# A Minibinder Against a LytTr DNA-Binding Domain

The target is a LytTr DNA-binding domain-containing protein from unclassified Lachnospiraceae, possibly represented here by just one domain.

Target sequence: MNNLKVKIEIDPEVTGYEVTIKCAEVDSTVAGIQKLLSDSSSSVGQISFFKDDAEYFLPVSKILFFETDGGVIRAHTTNDEFEAKYKLYELEEKLPSYFTRVSKSTILNTHKVYSITKNLTGASKVEFQGTYKVVYCSRSYYKSLKDSLTP

Starting binder, 65 residues: GPSKFTKEQAQILLDKFKDGDDDLFAELFGSDYNKYLRRLSEATLEEALDIFIEGMEALDKKLNQ

Modelled complex:
């Protein structure tokens, strides 16, 4: 096995991150690196959270949902809430794929969903374990949400 | 007084919501979208008709100011 060489190049014209893996063949080592990069991209604090006058650095995996309230986006954990200074469509682009839109006002973390109760109106209530916090799913997003929760 | 909007009209809106027309729902309820989505998640079908009548009345009042 060749030593893994890592080179950091600073380019102010890049608006994100670029990773190139040079290898002789795709193997389990390459797959492992891809997984680490995917997990780091998900857990790197690329989303800024604010409460009062403080900025918080928490992994997005701890967020239950993002919800619009009065023009402000609130990010909720089990016991706390923060402002996220983004629009919902921007969050959809930045968040890992296990986050899904469930209404025009809400994105939730599918790994944290405890239950879904579908009403005859087509609207649904979504509950999370260990908290009274709930969100609601509109009919247009129901199939996408349900698909994201089934194996 | 009685609403100028009927349960038949409300049924049309409910059917469109159940068919996934979330844009119509957002247009009708505006900034109250979350409040009404919550109410619909817990409403009977009869209560849902009343909710849509409320929405039509509120929008009509807003447009006639």
């Amino acid at each position: 096995m060749n030593n893994l060489k890592v080179k950091i190049e600073i380019d102010p014209e890049v608006t994100g991150y670029e990773v190139t893996i040079k290898c002789a063949e795709v193997d389990s080592t390459v797959a492992g690196i891809q997984k680490l990069l995917s997990d780091s991209s998900s857990s790197v604090g690329q989303i800024s959270f604010f409460k009062d006058d403080a900025e918080y650095f928490l992994p997005v995996s701890k967020i239950l949902f993002f919800e619009t309230d009065g023009g402000v986006i609130r990010a909720h954990t089990t016991n706390d809430e923060f402002e996220a200074k983004y629009k919902l469509y921007e969050l959809e682009e930045k968040l890992p794929s296990y986050f899904t839109r469930v209404s025009k006002s809400t994105i939730l973390n599918t790994h944290k969903v405890y239950s879904i109760t579908k009403n005859l109106t087509g609207a649904s209530k979504v509950e999370f374990q260990g908290t009274y916090k709930v969100v609601y799913c509109s009919r247009s997003y129901y199939k996408s949400l349900k698909d994201s929760l089934t194996p | 007084g009685p609403s100028k909007f009927t349960k038949e009209q409300a049924q049309i809106l409910l059917d469109k919501f159940k068919d996934g027309d979330d844009d119509l729902f957002a247009e009708l309820f505006g900034s109250d979208y979350n409040k009404y989505l919550r109410r619909l998640s817990e409403a009977t079908l009869e209560e849902a008709l009343d909710i849509f009548i409320e929405g039509m009345e509120a929008l009509d009042k807003k447009l006639n100011q």

The site on the target includes strand residues E67, T68, N119, A123, S124 and Y136, loop residues K104, S105, T121 and S138, and helical residues R139 and S140.

Every structure and effect on binding described here is computed, not measured. Each step edits the parent, meaning the best binder so far. Edited positions always belong to the binder.

## 1. Y33H

Y33, in helix 3, lies against target S103, K104 and S105 and hydrogen-bonds to the K104 backbone. Predicted engagement of the target by the Y33H variant wanes sharply. No reliable complex emerges. Histidine is probably too short to reproduce tyrosine's packing and hydrogen bond together.

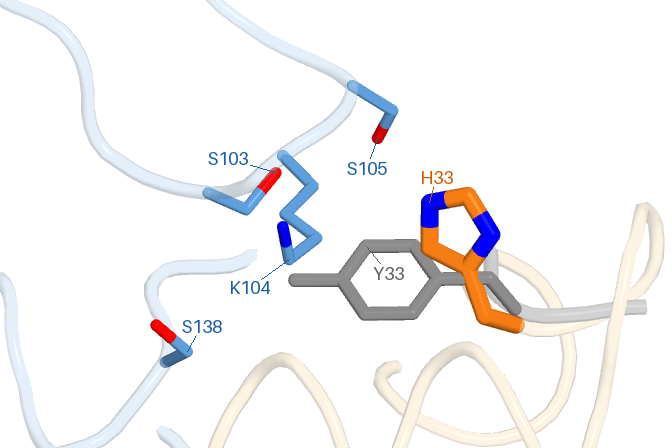
Y33H beside target S103, K104 and S105, with the old side chain gray, the new one orange and target residues blue. Each close-up shows one of several predicted models, with close polar atoms joined by dashes; the text goes by what most predictions agree on, which may be fewer bonds.

## 2. Y33I

Isoleucine replaces the same tyrosine at target S103–S105. The modelled reading of Y33I is a probable loss in affinity. I33 touches only K104, and the backbone hydrogen bond disappears. Despite new contacts from binder D22 and N34, hydrophobic bulk seems a poor substitute for a long ring tipped with a hydroxyl.

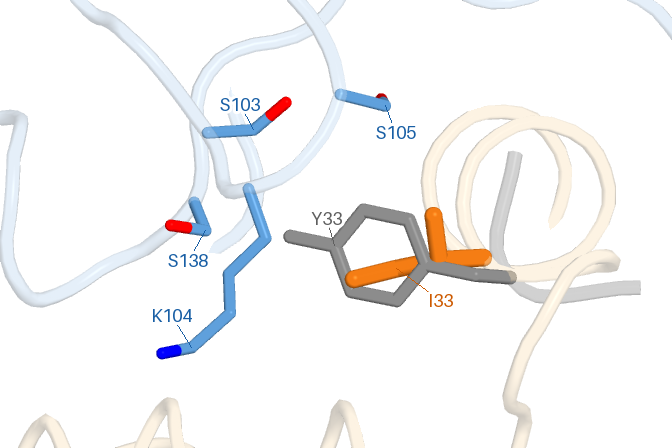
Y33I with target S103, K104 and S105.

## 3. G20D

G20, in a loop, only grazes target R139 and S140. Under G20D, predicted affinity goes down steeply. The variant cannot be placed with confidence, although an arginine is available nearby for the acid. The loop may need glycine's backbone freedom, or lack room for a side chain.

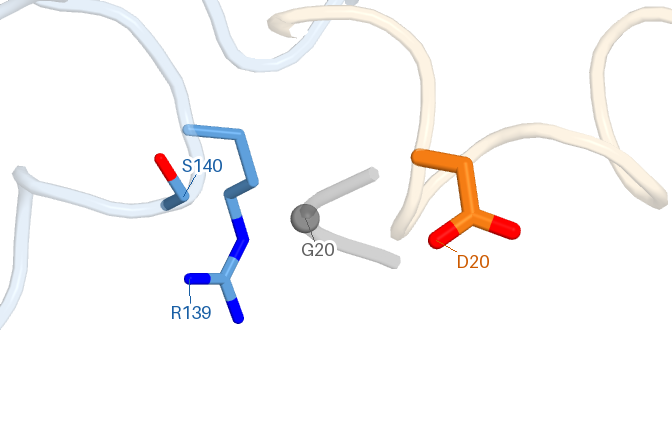
G20D overlaid on the parent's pose, near target R139 and S140.

## 4. G20L

Leucine now replaces that glycine at the edge of target R139 and S140. Expected affinity after G20L stands far below the parent's. Again the binding mode is uncertain. Since charged and nonpolar replacements fare alike, the likely problem is having a side chain at all.

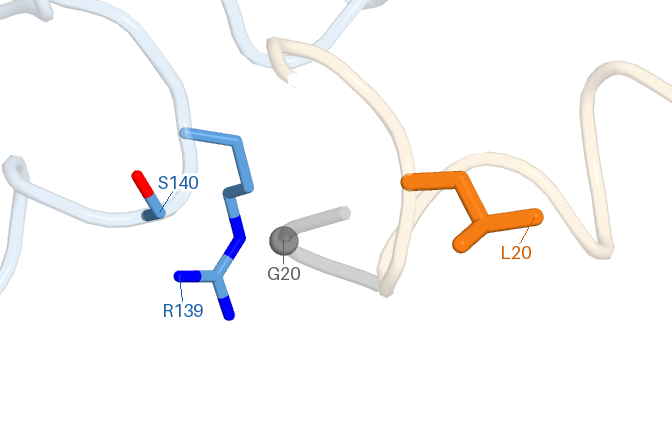
G20L overlaid on the parent's pose, near target R139 and S140.

## 5. R38E

R38, in helix 3, rests against target Y136, and R38E reverses its charge. Against the parent, the variant is predicted to be weaker. E38 still touches Y136, so the contacts do not explain the loss. Arginine may simply suit an aromatic neighbor better than a carboxylate does.

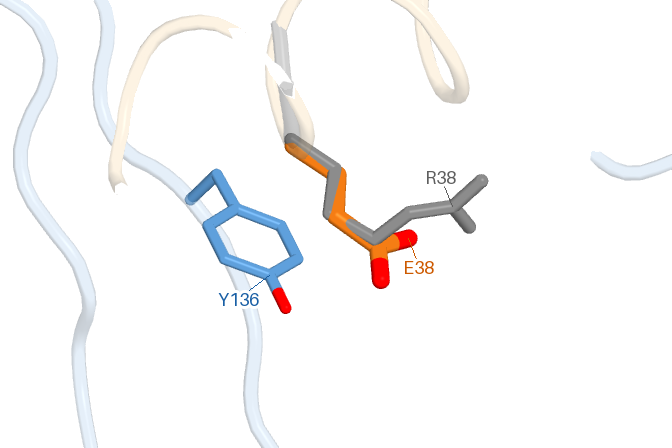
R38E beside target Y136.

## 6. A43L

A43, in the loop after helix 3, hydrogen-bonds through its backbone to target N119. Modelled engagement by the A43L variant falls away markedly. That bond is gone, and L43 merely brushes target T121. Binder N34 gains contacts, but L14 and F17 lose their packing on the target, suggesting that the added bulk shifts the binder.

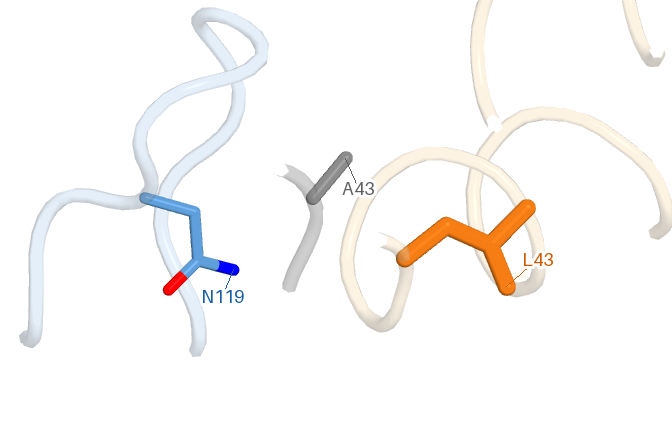
A43L beside target N119.

## 7. N34Y

N34, in helix 3, hydrogen-bonds to target S105 and the T68 backbone. The prediction for N34Y is a large loss in affinity. No dependable arrangement is found. A bulky ring probably cannot fit where the compact amide bridges separate target segments.

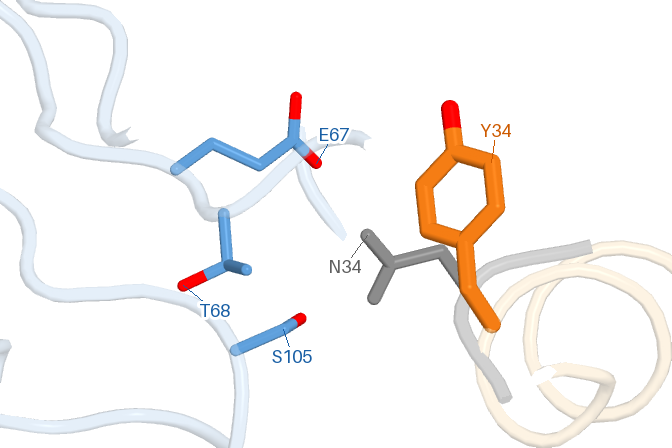
N34Y overlaid on the parent's pose, with target E67, T68 and S105.

## 8. S41L

S41, in helix 3, sits against target A123, S124 and Y136. Under S41L, computed affinity goes down. L41 trades S124 for K125 and forms a backbone hydrogen bond to N119, while binder R38 gains a salt bridge to target E67. However, binder Y33 loses its hold on S103 and K104. The larger side chain may lever the helix out of place.

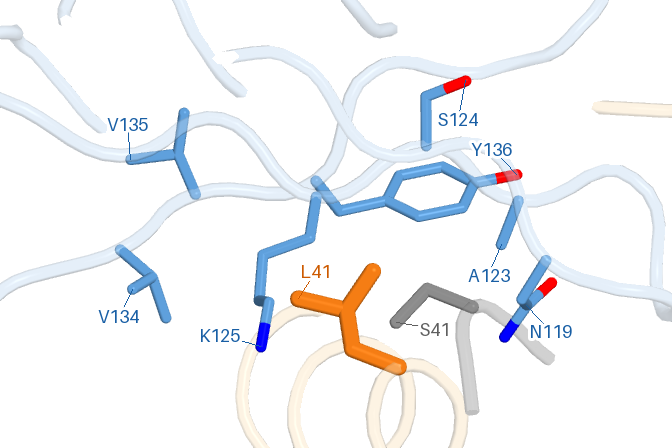
S41L among target N119, A123, S124, K125 and Y136.

## 9. D23P

D23, in helix 2, packs against target K104 and forms a salt bridge with it. Predicted affinity after D23P stands well below the parent's. The complex has no trustworthy model. Proline removes the charge and constrains the helical backbone, and either could be responsible.

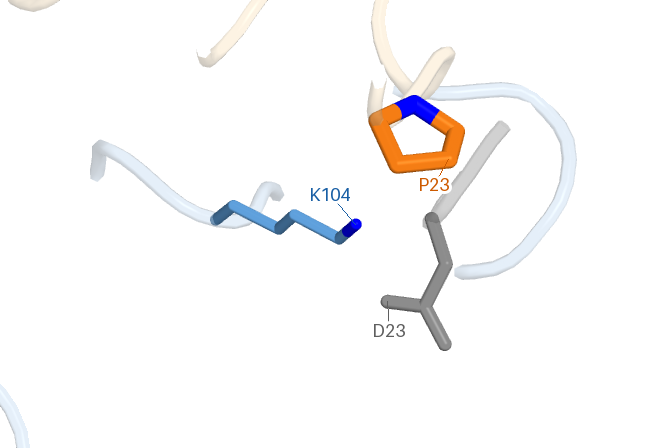
D23P beside target K104.

## 10. S41Q

Glutamine replaces the serine facing target A123, S124 and Y136. Compared with the parent, S41Q is expected to bind more weakly. Q41 keeps those neighbors, reaches K125, and hydrogen-bonds to the T117 backbone and, through its own backbone, to N119. Yet binder L14 and F17 leave target T121. As with leucine, local gains appear to cost fit elsewhere.

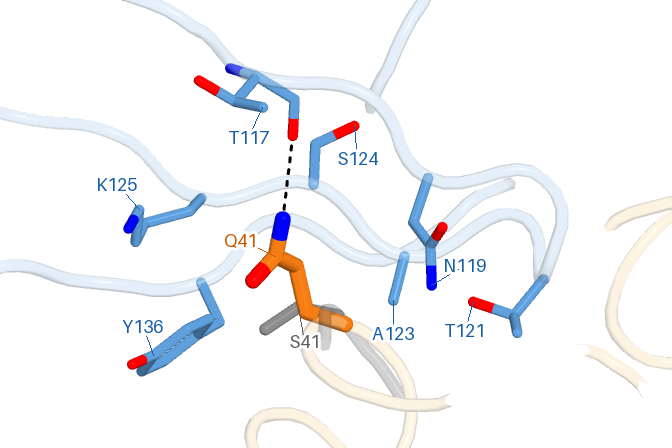
S41Q among target T117, N119, A123, S124 and Y136.

## 11. F17Y

F17, in helix 1, contacts target T121 and A123. Predicted engagement by the F17Y variant intensifies, and it becomes the parent. Y17 instead lies against R139 and hydrogen-bonds to S138 and the R139 backbone. Binder L14 leaves T121, but L40 picks up A123 and the S41 backbone bonds to N119. The added hydroxyl probably anchors the ring to polar groups that phenylalanine cannot use.

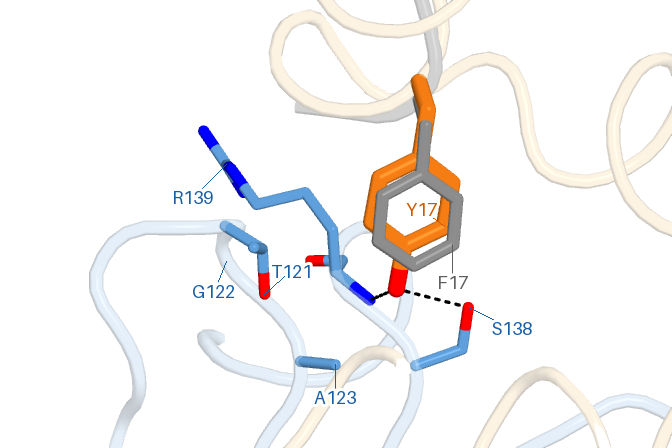
F17Y with target T121, A123, S138 and R139.

## 12. S41A

In this parent, S41 touches target A123, S124 and Y136, and its backbone bonds to N119. The modelled reading of S41A is a probable gain in affinity, so the edit joins F17Y in the parent. A41 preserves all these contacts, and binder E42 gains a hydrogen bond to Y136. Alanine likely helps by staying small, favoring the helix and sparing the burial of a hydroxyl.

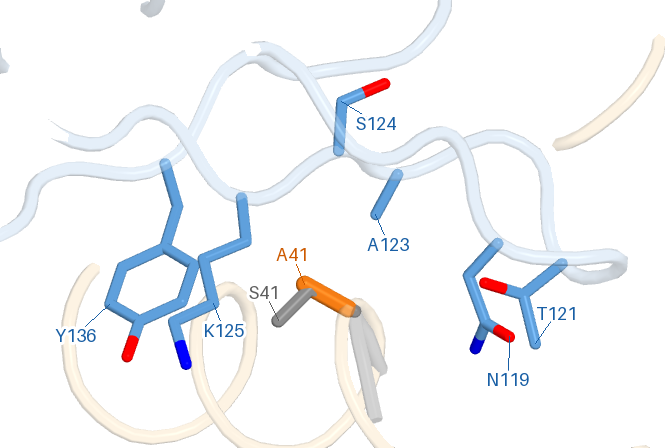
S41A among target N119, A123, S124 and Y136.

## 13. D22N

D22, in helix 2, touches target K104 and hydrogen-bonds to S138. Under D22N, expected affinity drops substantially. N22 keeps a bond to S138 and adds hydrogen bonds and packing with R139 and S140, but leaves K104. Negative charge between the target's lysine and arginine may matter more than extra hydrogen bonds.

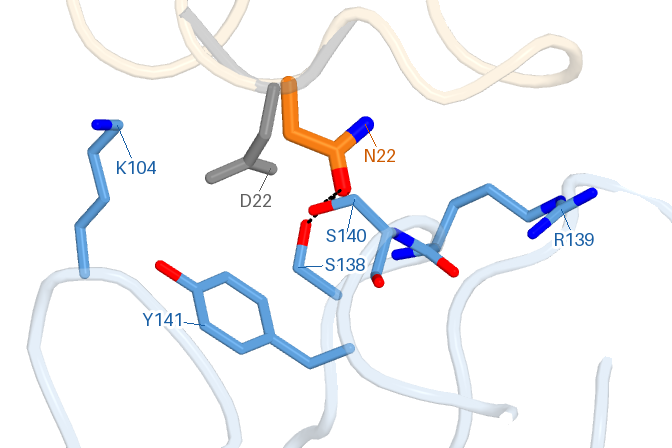
D22N with target K104, S138, R139 and S140.

## 14. A41P

A41 nestles against target A123, S124 and Y136, with its backbone bonded to N119. Computed affinity after A41P stands far below the parent's. The binder's placement becomes unreliable. Although compact, proline lacks an amide hydrogen and probably distorts this part of helix 3.

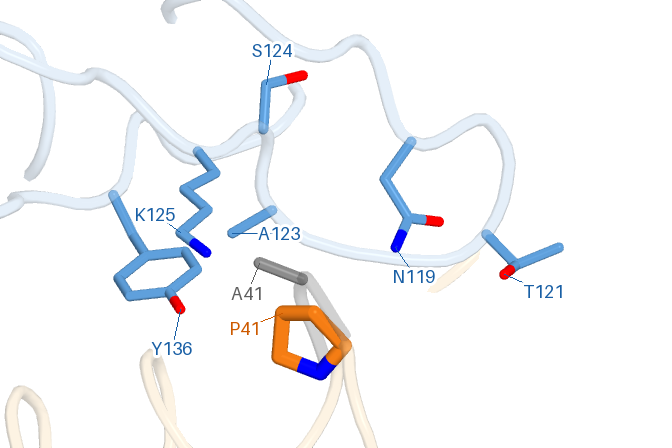
A41P among target N119, A123, S124 and Y136.

## 15. A41K

Lysine replaces the same alanine at target A123, S124 and Y136. Set against the parent, A41K is predicted to be much weaker. No convincing complex results. Like leucine and glutamine, lysine is probably too large, and its charge may also be repelled by target K125.

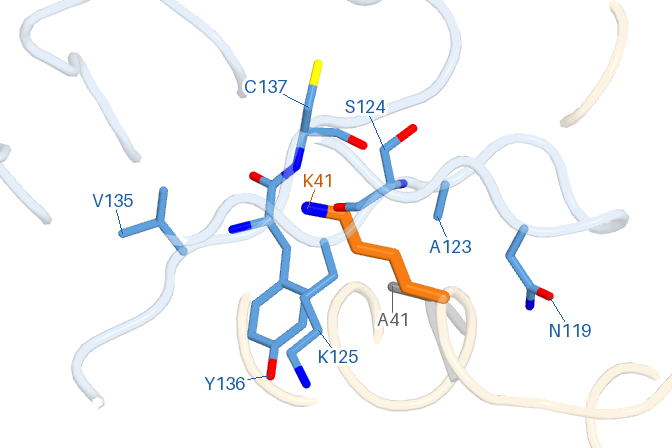
A41K overlaid on the parent's pose, with target A123, S124, K125 and Y136.

## 16. E42K

E42, in helix 3, hydrogen-bonds to target Y136. Modelled engagement by the E42K variant wanes greatly. K42 touches Y136 without that bond, and binder Y17 loses its bond to target S138. Lysine cannot accept a hydrogen bond as glutamate does, and positive charge near target K125 may add to the cost.

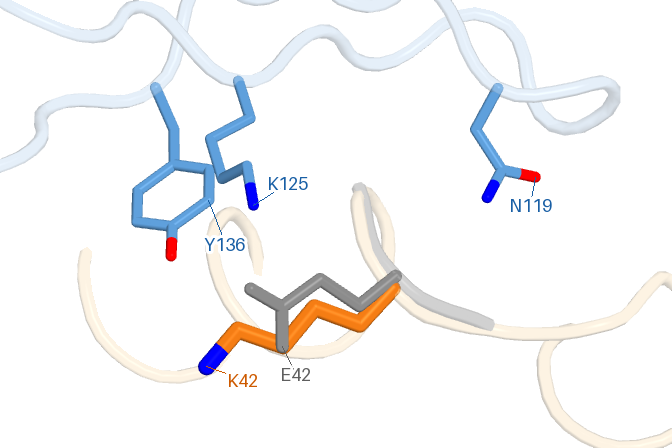
E42K with target N119, K125 and Y136.

## 17. L40R

L40, in helix 3, packs against target T121 and A123, while its backbone hydrogen-bonds to N119 and T121. The prediction for L40R is a severe loss in affinity. The variant finds no well-defined position. Arginine probably forces a charge into a snug nonpolar contact near target R139.

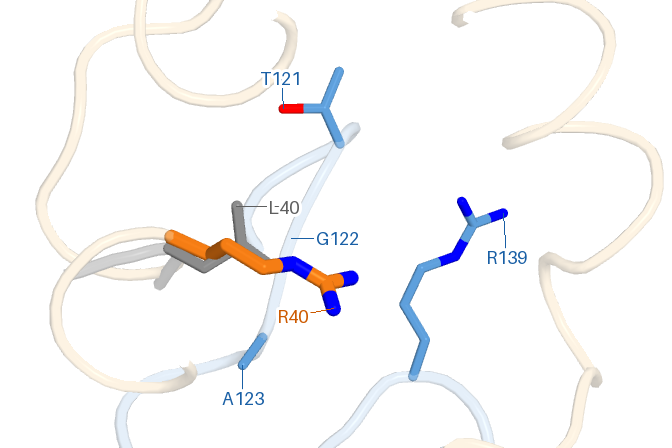
L40R with target T121, A123 and R139.

## What the target favors

The best design carries F17Y/S41A. Its modelled interface is confident, and it is predicted to bind far better than the starting binder.

Final sequence: GPSKFTKEQAQILLDKYKDGDDDLFAELFGSDYNKYLRRLAEATLEEALDIFIEGMEALDKKLNQ

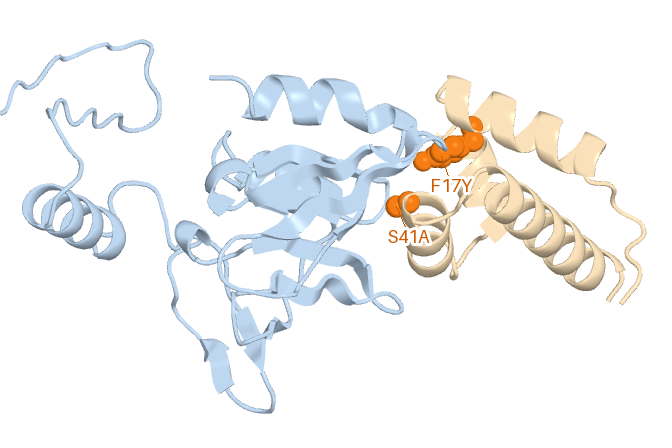
The final complex, with the target pale blue, the binder pale orange and the side chains changed from the start as orange spheres.

The predictions favor a closely seated helix 3. It wants tyrosine at binder position 33 for target S103–S105, a compact amide at 34 for T68 and S105, and leucine at 40 for T121 and A123. Alanine at 41 and 43 suits the close backbone approach to N119. Target Y136 is met by binder R38, E42 and L37, the last untested by edits.

Outside that helix, the predictions favor tyrosine at 17 for target S138 and R139, aspartates at 22 and 23 near K104, and glycine at 20. They disfavor added bulk at 20, 34, 41 and 43, proline at 23 or 41, positive charge at 40–42, an acid at 38, and loss of the charge at 22. Extra contacts from one residue are not expected to pay when they loosen the fit elsewhere.